# A Nanobody against Sigma-70 Region 4: A Case Study in Interface Chemistry

The target is an RNA polymerase sigma-70 region 4 domain-containing protein from Bacillaceae, and the binder is a nanobody of 126 residues. Region 4 of sigma-70 factors is best known for recognizing the promoter's −35 element.

Target sequence: MTALEMLVKQTEYEVKTLDMILRLKRERKSLEDIAKEVGVSTTEVRIARPKGLERAKERLERYKRGLN
Starting nanobody: QVQLVESGGGSVQAGGSLRLSCAASGNIDDIFAMGWFRQAPGKEREGVAALVVGSDYTYYADSVKGRFTVSLDNAKNTVYLQMNSLKPEDTALYYCAAYLWFFLRGILSESSVNYWGQGTQVTVSA

Predicted starting complex, target first:
């Protein structure tokens, strides 16, 4: 597996994680419940923001273009 | 690609202060967090402090808590480490670190770091 393929996989995991956190926050679940469900710390739940997800998606797109 | 350039290292007597700087360039909008590690001769590199970009969240190793302060100047894309009450045990090569991914687990573990600077030497005399 190439270094770029690893970056893509790791960034895909980041995007999925942020997306899940933000959906659960919109459902008004507590920080503690979200952290348990997603498998992250409550601090990570607290700091997850829509701009962070947007930036991760943009970075993922850039890495994927490097594969082609 | 992110480039990190440290400065501000030097020699100081115990009880003194130094301020380290690390300027980031390149794809700096990709950076989730920045931090500092250090390596003394014959020891493993250890995390010292980290800061999540765009927030006030900071993390410190227990050995430096209360003495060191990490901060960020967003306009200059520069992270600082203010080092007060320095001890001989703080003698080490200090590295700037940048983190791309949104995860705090192991933020002071070198395995989490995506980009390193070349390091700046801090020497504290008794």
């Amino acid at each position: 597996m190439t270094a770029l393929e690893m970056l893509v996989k790791q960034t895909e995991y980041e995007v999925k994680t942020l997306d899940m956190i933000l959906r659960l926050k919109r459902e008004r679940k507590s920080l503690e419940d979200i952290a348990k469900e997603v498998g992250v710390s409550t601090t990570e739940v607290r700091i997850a923001r829509p701009k962070g997800l947007e930036r991760a998606k943009e970075r993922l797109e850039r890495y994927k273009r490097g594969l082609n | 690609q992110v480039q990190l350039v440290e400065s501000g290292g030097g020699s100081v007597q115990a009880g003194g202060s130094l301020r380290l700087s690390c300027a980031a360039s390149g794809n700096i909008d990709d950076i989730f967090a920045m931090g500092w590690f250090r390596q003394a001769p014959g020891k493993e590199r250890e995390g010292v402090a980290a800061l999540v970009v765009g927030s006030d969240y900071t993390y410190y190793a227990d050995s430096v808590k209360g003495r060191f302060t990490v901060s960020l100047d967003n306009a200059k894309n520069t992270v600082y480490l203010q080092m007060n009450s320095l001890k001989p045990e703080d003698t080490a090569l200090y590295y700037c670190a940048a983190y791309l991914w949104f995860f705090l687990r192991g933020i002071l573990s070198e395995s989490s770091v995506n980009y390193w600077g070349q390091g700046t030497q801090v020497t504290v005399s008794a």

Numbering is sequential along each chain. Structures and outcomes alike are computed: a structure prediction model's view of the interface, not an assay, decides how each mutation is judged.

The starting nanobody is modelled on a mostly helical surface that mixes greasy and charged side chains. In CDR1, the binder's Asp30 pairs with the target's Arg62 and lies against Arg59, while Phe32 rests on the target's Ile47. In CDR2, Tyr57 sits on the target's Thr43. CDR3 supplies the rest: Trp101, Phe102, Phe103 and Leu104 spread over target residues from Leu7 to Ala48. Each step below changes the incumbent, the best design so far, and is compared with it.

## 1. Aspartate 29 to alanine

Asp29 sits in CDR1 at the edge of the interface, where it only grazes the target's Arg55. The mutation replaces its acidic side chain with a small, uncharged methyl group.

Swapped into the incumbent, the aspartate 29 to alanine change is predicted to impair binding to the target. The incumbent stays as it was. The model cannot place Ala29 with confidence, so its contacts are unknown. A likely reason is the loss of a negative charge close to a positively charged arginine.

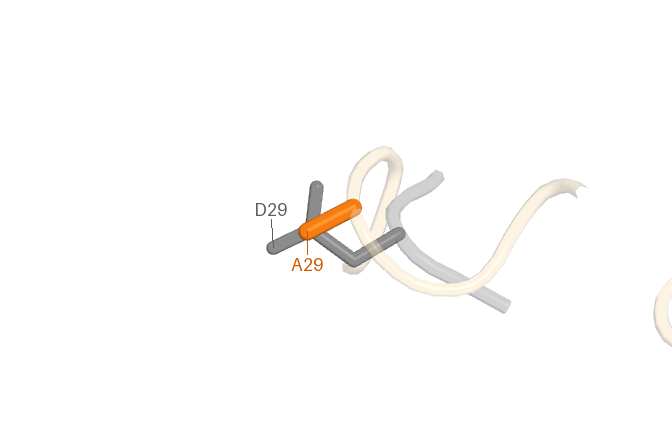
Aspartate 29 to alanine, with the old side chain in gray and the new one in orange; target residues would be blue, but none is close enough to be drawn. The close-ups each come from a single predicted structure, whose polar contacts are dashed; only those that persist from model to model count as bonds in the text.

## 2. Tyrosine 99 to lysine

Tyr99 lies in CDR3 but has no lasting contact with the target. The mutation exchanges an aromatic ring for a long, positively charged chain.

Binding strength for the tyrosine 99 to lysine variant is predicted to be higher than for the incumbent, so Lys99 is carried forward. Lys99 makes no steady contact with the target either. The contacts therefore do not explain the gain.

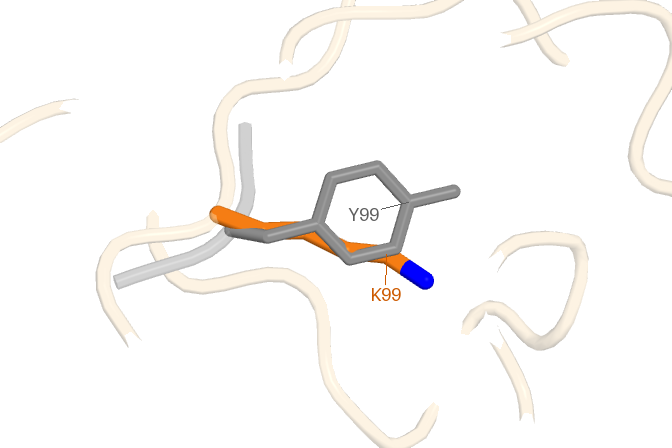
Tyrosine 99 to lysine, with no target residue close enough to be drawn.

## 3. Phenylalanine 103 to arginine

Phe103, also in CDR3, lays its ring against the target's Tyr13, Glu14 and Thr17. Arginine is long and charged where phenylalanine is flat and greasy.

The predicted effect of phenylalanine 103 to arginine on binding is strongly unfavorable, and the incumbent keeps Phe103. No reliable placement emerges for Arg103. The loss may reflect the missing aromatic surface, which arginine does not replace in kind.

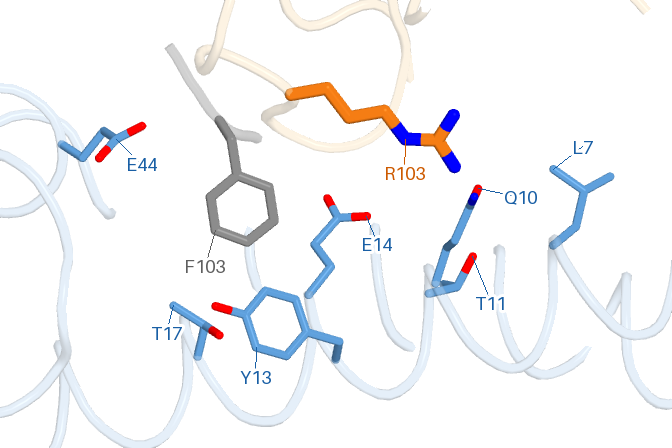
Phenylalanine 103 to arginine, laid onto the earlier design's pose, near target residues including Tyr13, Glu14, Thr17 and Glu44.

## 4. Leucine 104 to phenylalanine

Leu104 closes the CDR3 contact patch. Its side chain rests on the target's Thr43 and Glu44, and its backbone hydrogen-bonds to Glu44. Phenylalanine stays hydrophobic but is bulkier and aromatic.

Think of leucine 104 to phenylalanine as a large predicted downgrade to binding; Leu104 remains. The model offers no dependable position for Phe104. Since greasiness is preserved, the added size is the likelier problem.

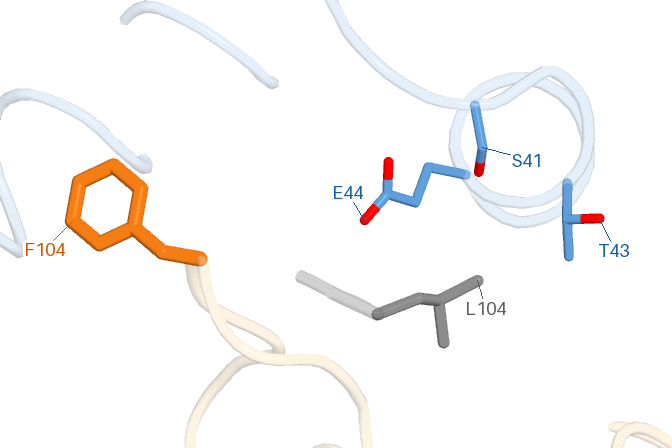
Leucine 104 to phenylalanine, laid onto the earlier design's pose, near the target's Ser41, Thr43 and Glu44.

## 5. Phenylalanine 103 to asparagine

The same Phe103, still against the target's Tyr13, Glu14 and Thr17, now gives way to a short, polar amide.

Swapped into the incumbent, the phenylalanine 103 to asparagine change is predicted to impair binding severely. Phe103 is retained. Asn103 has no trustworthy modelled contacts. Like arginine in step 3, asparagine lacks the aromatic ring, and it is also much smaller.

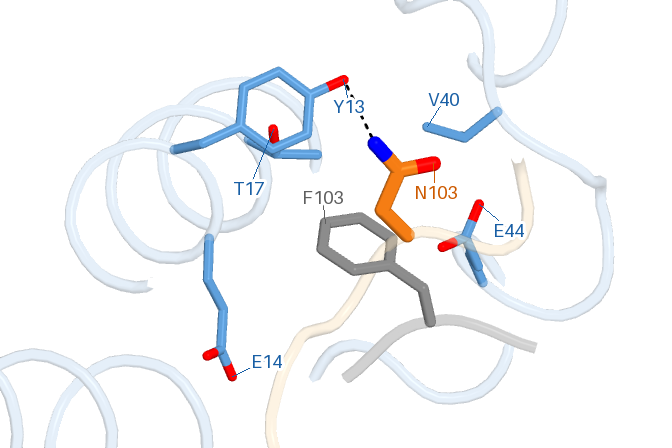
Phenylalanine 103 to asparagine, near target residues including Tyr13, Glu14, Thr17 and Glu44.

## 6. Aspartate 30 to proline, with leucine 104 to phenylalanine

Two mutations arrive together. In CDR1, Asp30 forms a salt bridge with the target's Arg62, and proline cannot carry that charge. In CDR3, Leu104 again touches the target's Thr43 and Glu44 and gives way to phenylalanine.

Binding strength for the double variant is predicted to be far lower than for the incumbent, which is unchanged. Neither new residue is placed with confidence. Phe104 alone already brings a large predicted loss in step 4, so this result cannot show how much proline 30 contributes.

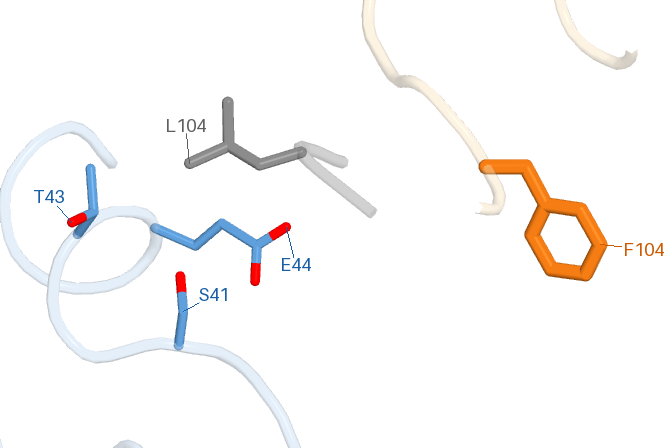
The leucine 104 to phenylalanine part of the pair, laid onto the earlier design's pose, near the target's Ser41, Thr43 and Glu44.

## 7. Phenylalanine 102 to asparagine

Phe102 has the widest set of contacts in CDR3. Its side chain meets the target's Glu14, Leu18, Ile21, Glu44, Ile47 and Ala48, and its backbone hydrogen-bonds to Glu14. Asparagine is smaller and polar.

The predicted effect of phenylalanine 102 to asparagine is strongly unfavorable, and Phe102 stays. The model has no firm position for Asn102. A polar amide is probably a poor partner for the leucine, isoleucines and alanine that the ring covers.

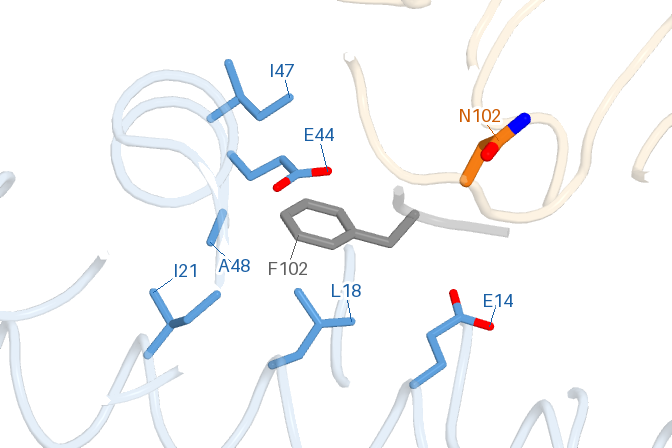
Phenylalanine 102 to asparagine, laid onto the earlier design's pose, near target residues including Glu14, Leu18, Ile21 and Ile47.

## 8. Phenylalanine 102 to glutamine

The same ring, on the same target residues, is now replaced by glutamine, which has asparagine's amide on a longer chain.

Think of phenylalanine 102 to glutamine as another large predicted downgrade; the incumbent holds. Gln102 has no confident placement. The extra length does not rescue the design, which suggests that polarity, not reach alone, is at fault.

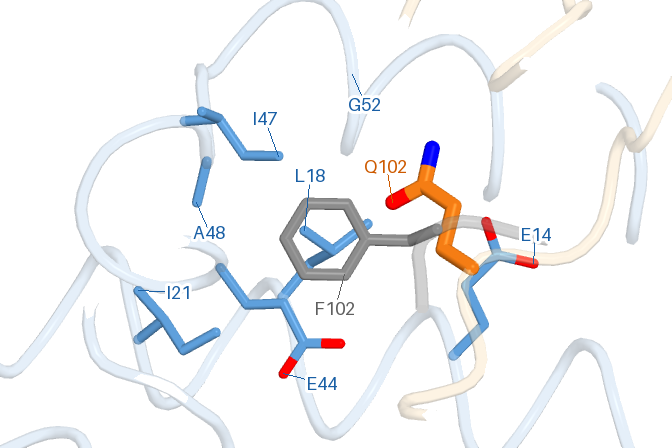
Phenylalanine 102 to glutamine, laid onto the earlier design's pose, near target residues including Glu14, Leu18, Ile21 and Ile47.

## 9. Tyrosine 57 to phenylalanine

Tyr57, in CDR2, lies on the target's Thr43 and Ile47 and hydrogen-bonds to Arg46. Phenylalanine keeps the ring but drops the hydroxyl.

Swapped into the incumbent, the tyrosine 57 to phenylalanine change is not predicted to alter binding noticeably, and Tyr57 is kept. Phe57 still rests on Thr43, but the contact with Ile47 and the hydrogen bond to Arg46 are gone. That hydrogen bond apparently adds little here.

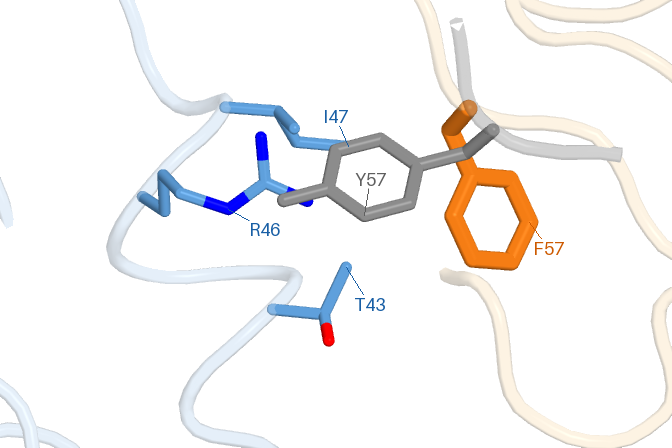
Tyrosine 57 to phenylalanine, near the target's Thr43, Arg46 and Ile47.

## 10. Tyrosine 57 to leucine, with tryptophan 101 to isoleucine

Again two mutations come as a pair. Tyr57 has the contacts just described. Trp101, in CDR3, spreads over the target's Leu7, Gln10 and Glu14. Both aromatic residues become smaller, aliphatic ones.

Binding strength for the double variant is predicted to be higher than for the incumbent, so Leu57 and Ile101 are both carried forward. Leu57 keeps Thr43 and Ile47 but not the bond to Arg46; Ile101 keeps only Glu14. Elsewhere, the backbone of the binder's Leu100 gains a hydrogen bond to the target's Arg59. This new bond may help, but the test does not separate the two mutations.

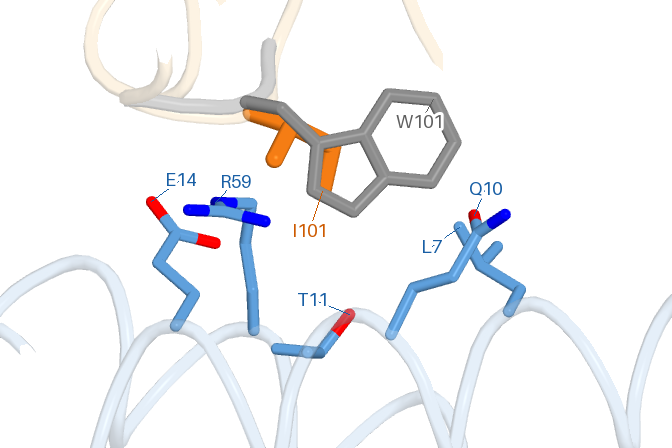
The tryptophan 101 to isoleucine part of the pair, near target residues including Leu7, Gln10, Glu14 and Arg59.

## 11. Phenylalanine 103 to arginine, on the new background

The mutation of step 3 returns, now beside Leu57 and Ile101. Phe103 still lies against the target's Tyr13, Glu14 and Thr17.

The predicted effect of phenylalanine 103 to arginine is favorable this time, and Arg103 joins the incumbent. It gives up the ring's contacts and only brushes the target's Glu44. Opposite charges may attract there, but the contacts do not explain why the same mutation fails earlier. What can be said is that its effect depends on the background.

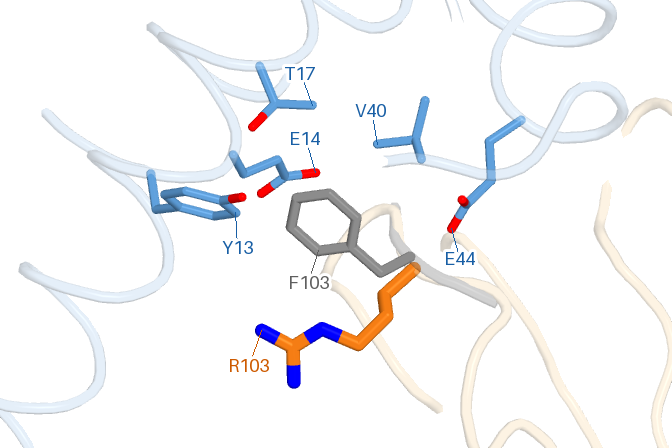
Phenylalanine 103 to arginine on the later background, near target residues including Tyr13, Glu14, Thr17 and Glu44.

## 12. Leucine 100 to valine

Leu100, in CDR3, meets the target through its backbone, which hydrogen-bonds to Arg59. Valine is slightly smaller and still hydrophobic.

Think of leucine 100 to valine as a predicted upgrade to binding; Val100 is carried forward. The backbone bond to Arg59 survives, and the residue now also lies against that arginine. This added contact is a plausible source of the gain.

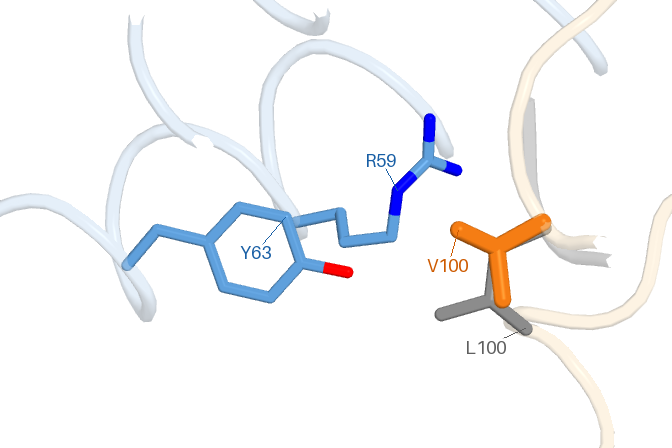
Leucine 100 to valine, near the target's Arg59 and Tyr63.

## 13. Leucine 104 to tyrosine

Leu104 now touches the target's Ile47 as well as Thr43 and Glu44, and keeps its backbone bond to Glu44. Tyrosine brings a larger, aromatic side chain with a hydroxyl.

Swapped into the incumbent, the leucine 104 to tyrosine change is predicted to impair binding badly, so Leu104 stays. Tyr104 cannot be placed reliably. As with phenylalanine in step 4, a bulky ring seems unwelcome.

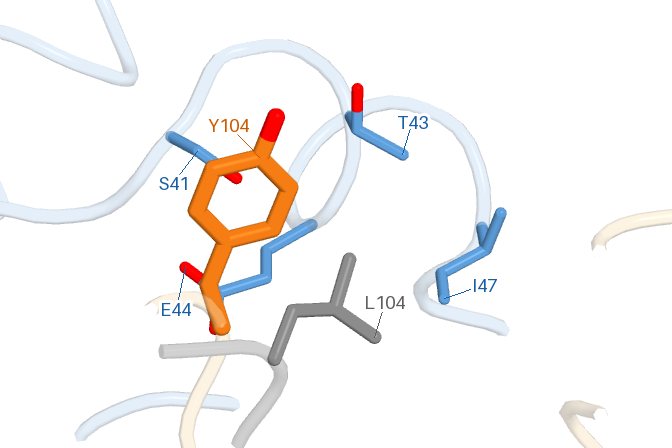
Leucine 104 to tyrosine, laid onto the earlier design's pose, near the target's Ser41, Thr43, Glu44 and Ile47.

## 14. Aspartate 30 to alanine

Asp30 lies against the target's Arg59 and forms a salt bridge with Arg62. Alanine removes the charge and most of the side chain.

Binding strength for the aspartate 30 to alanine variant is predicted to be far lower than for the incumbent, which keeps Asp30. Ala30 has no confident position. The lost salt bridge is the likely cause.

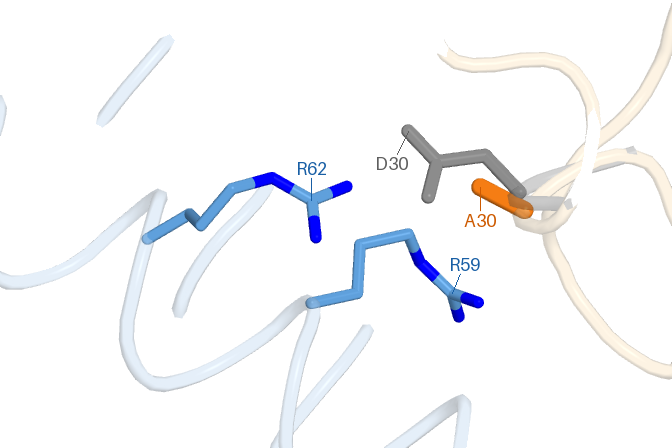
Aspartate 30 to alanine, laid onto the earlier design's pose, near the target's Arg59 and Arg62.

## 15. Aspartate 30 to arginine

The same aspartate, with the same two arginine partners, is now replaced by a residue of opposite charge.

The predicted effect of aspartate 30 to arginine is strongly unfavorable, and Asp30 remains. The model does not settle on a position for Arg30. Here the salt bridge is lost and like charges probably repel.

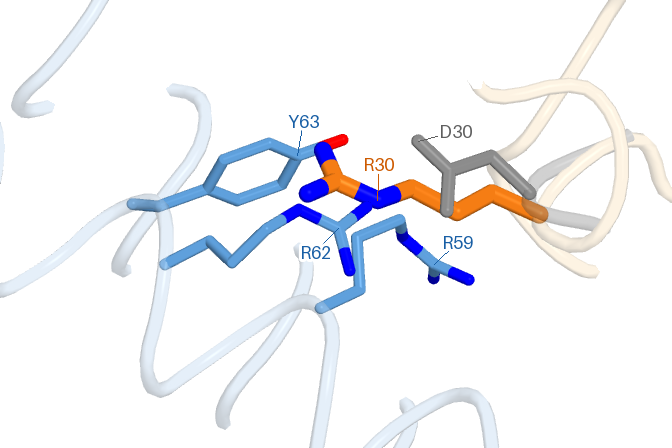
Aspartate 30 to arginine, laid onto the earlier design's pose, near the target's Arg59, Arg62 and Tyr63.

## 16. Leucine 57 to alanine

Leu57, carried since step 10, rests on the target's Thr43 and Ile47. Alanine is hydrophobic too, but much shorter.

Think of leucine 57 to alanine as a large predicted downgrade to binding; Leu57 is kept. Ala57 holds no steady contact with the target, and the salt bridge between the binder's Asp29 and the target's Arg55 disappears as well. Alanine is probably too small to fill leucine's place.

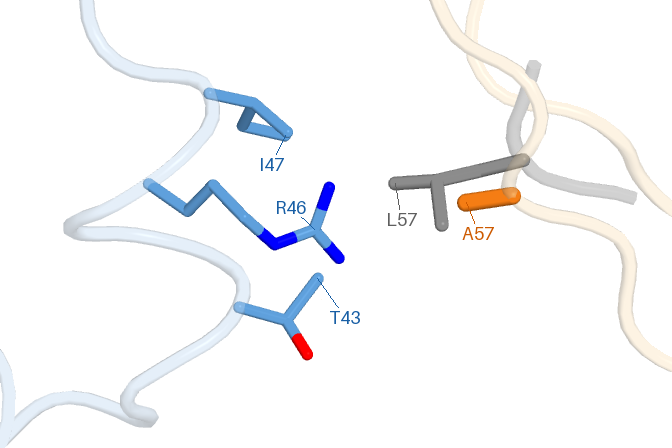
Leucine 57 to alanine, near the target's Thr43, Arg46 and Ile47.

## The final design

The best design is the incumbent from step 12. It carries Leu57, Lys99, Val100, Ile101 and Arg103, and its predicted binding is far better than that of the starting nanobody.

Final nanobody: QVQLVESGGGSVQAGGSLRLSCAASGNIDDIFAMGWFRQAPGKEREGVAALVVGSDLTYYADSVKGRFTVSLDNAKNTVYLQMNSLKPEDTALYYCAAKVIFRLRGILSESSVNYWGQGTQVTVSA

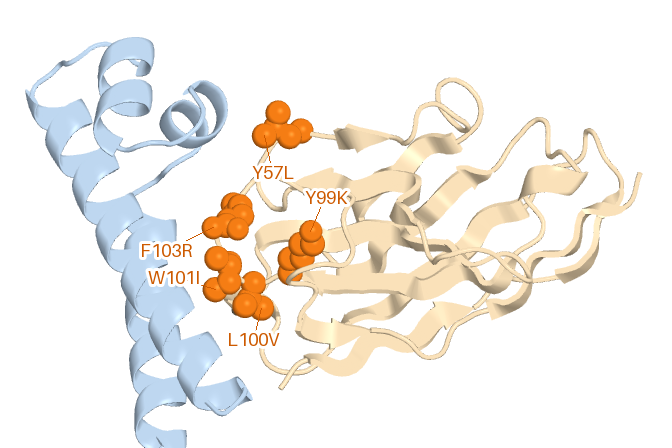
The whole final complex, with the target in pale blue, the binder in pale orange and the side chains that differ from the start as orange spheres.

## What this target wants from a binder

The predictions favor acidic residues in CDR1, facing the target's arginines. Asp30 should stay: both alanine and arginine bring large predicted losses. Asp29, modelled in the final complex in a salt bridge with the target's Arg55, also merits keeping.

In CDR3, position 102 calls for a large hydrophobic side chain; phenylalanine serves, and polar amides do not. Position 104 favors leucine over the bulkier phenylalanine and tyrosine. At position 100, valine is preferred to leucine beside the target's Arg59.

In CDR2, position 57 needs enough hydrophobic bulk to reach the target's Thr43 and Ile47. Tyrosine and phenylalanine appear equivalent, leucine works in the final design, and alanine falls short. Leucine's own share of the gain in step 10 remains unknown, as does that of isoleucine 101.

Two positions call for caution. Lysine 99 is favored without a visible contact to explain it. Arginine 103 is favored only on the later background, so a mutation rejected once may deserve another test after its neighbors change.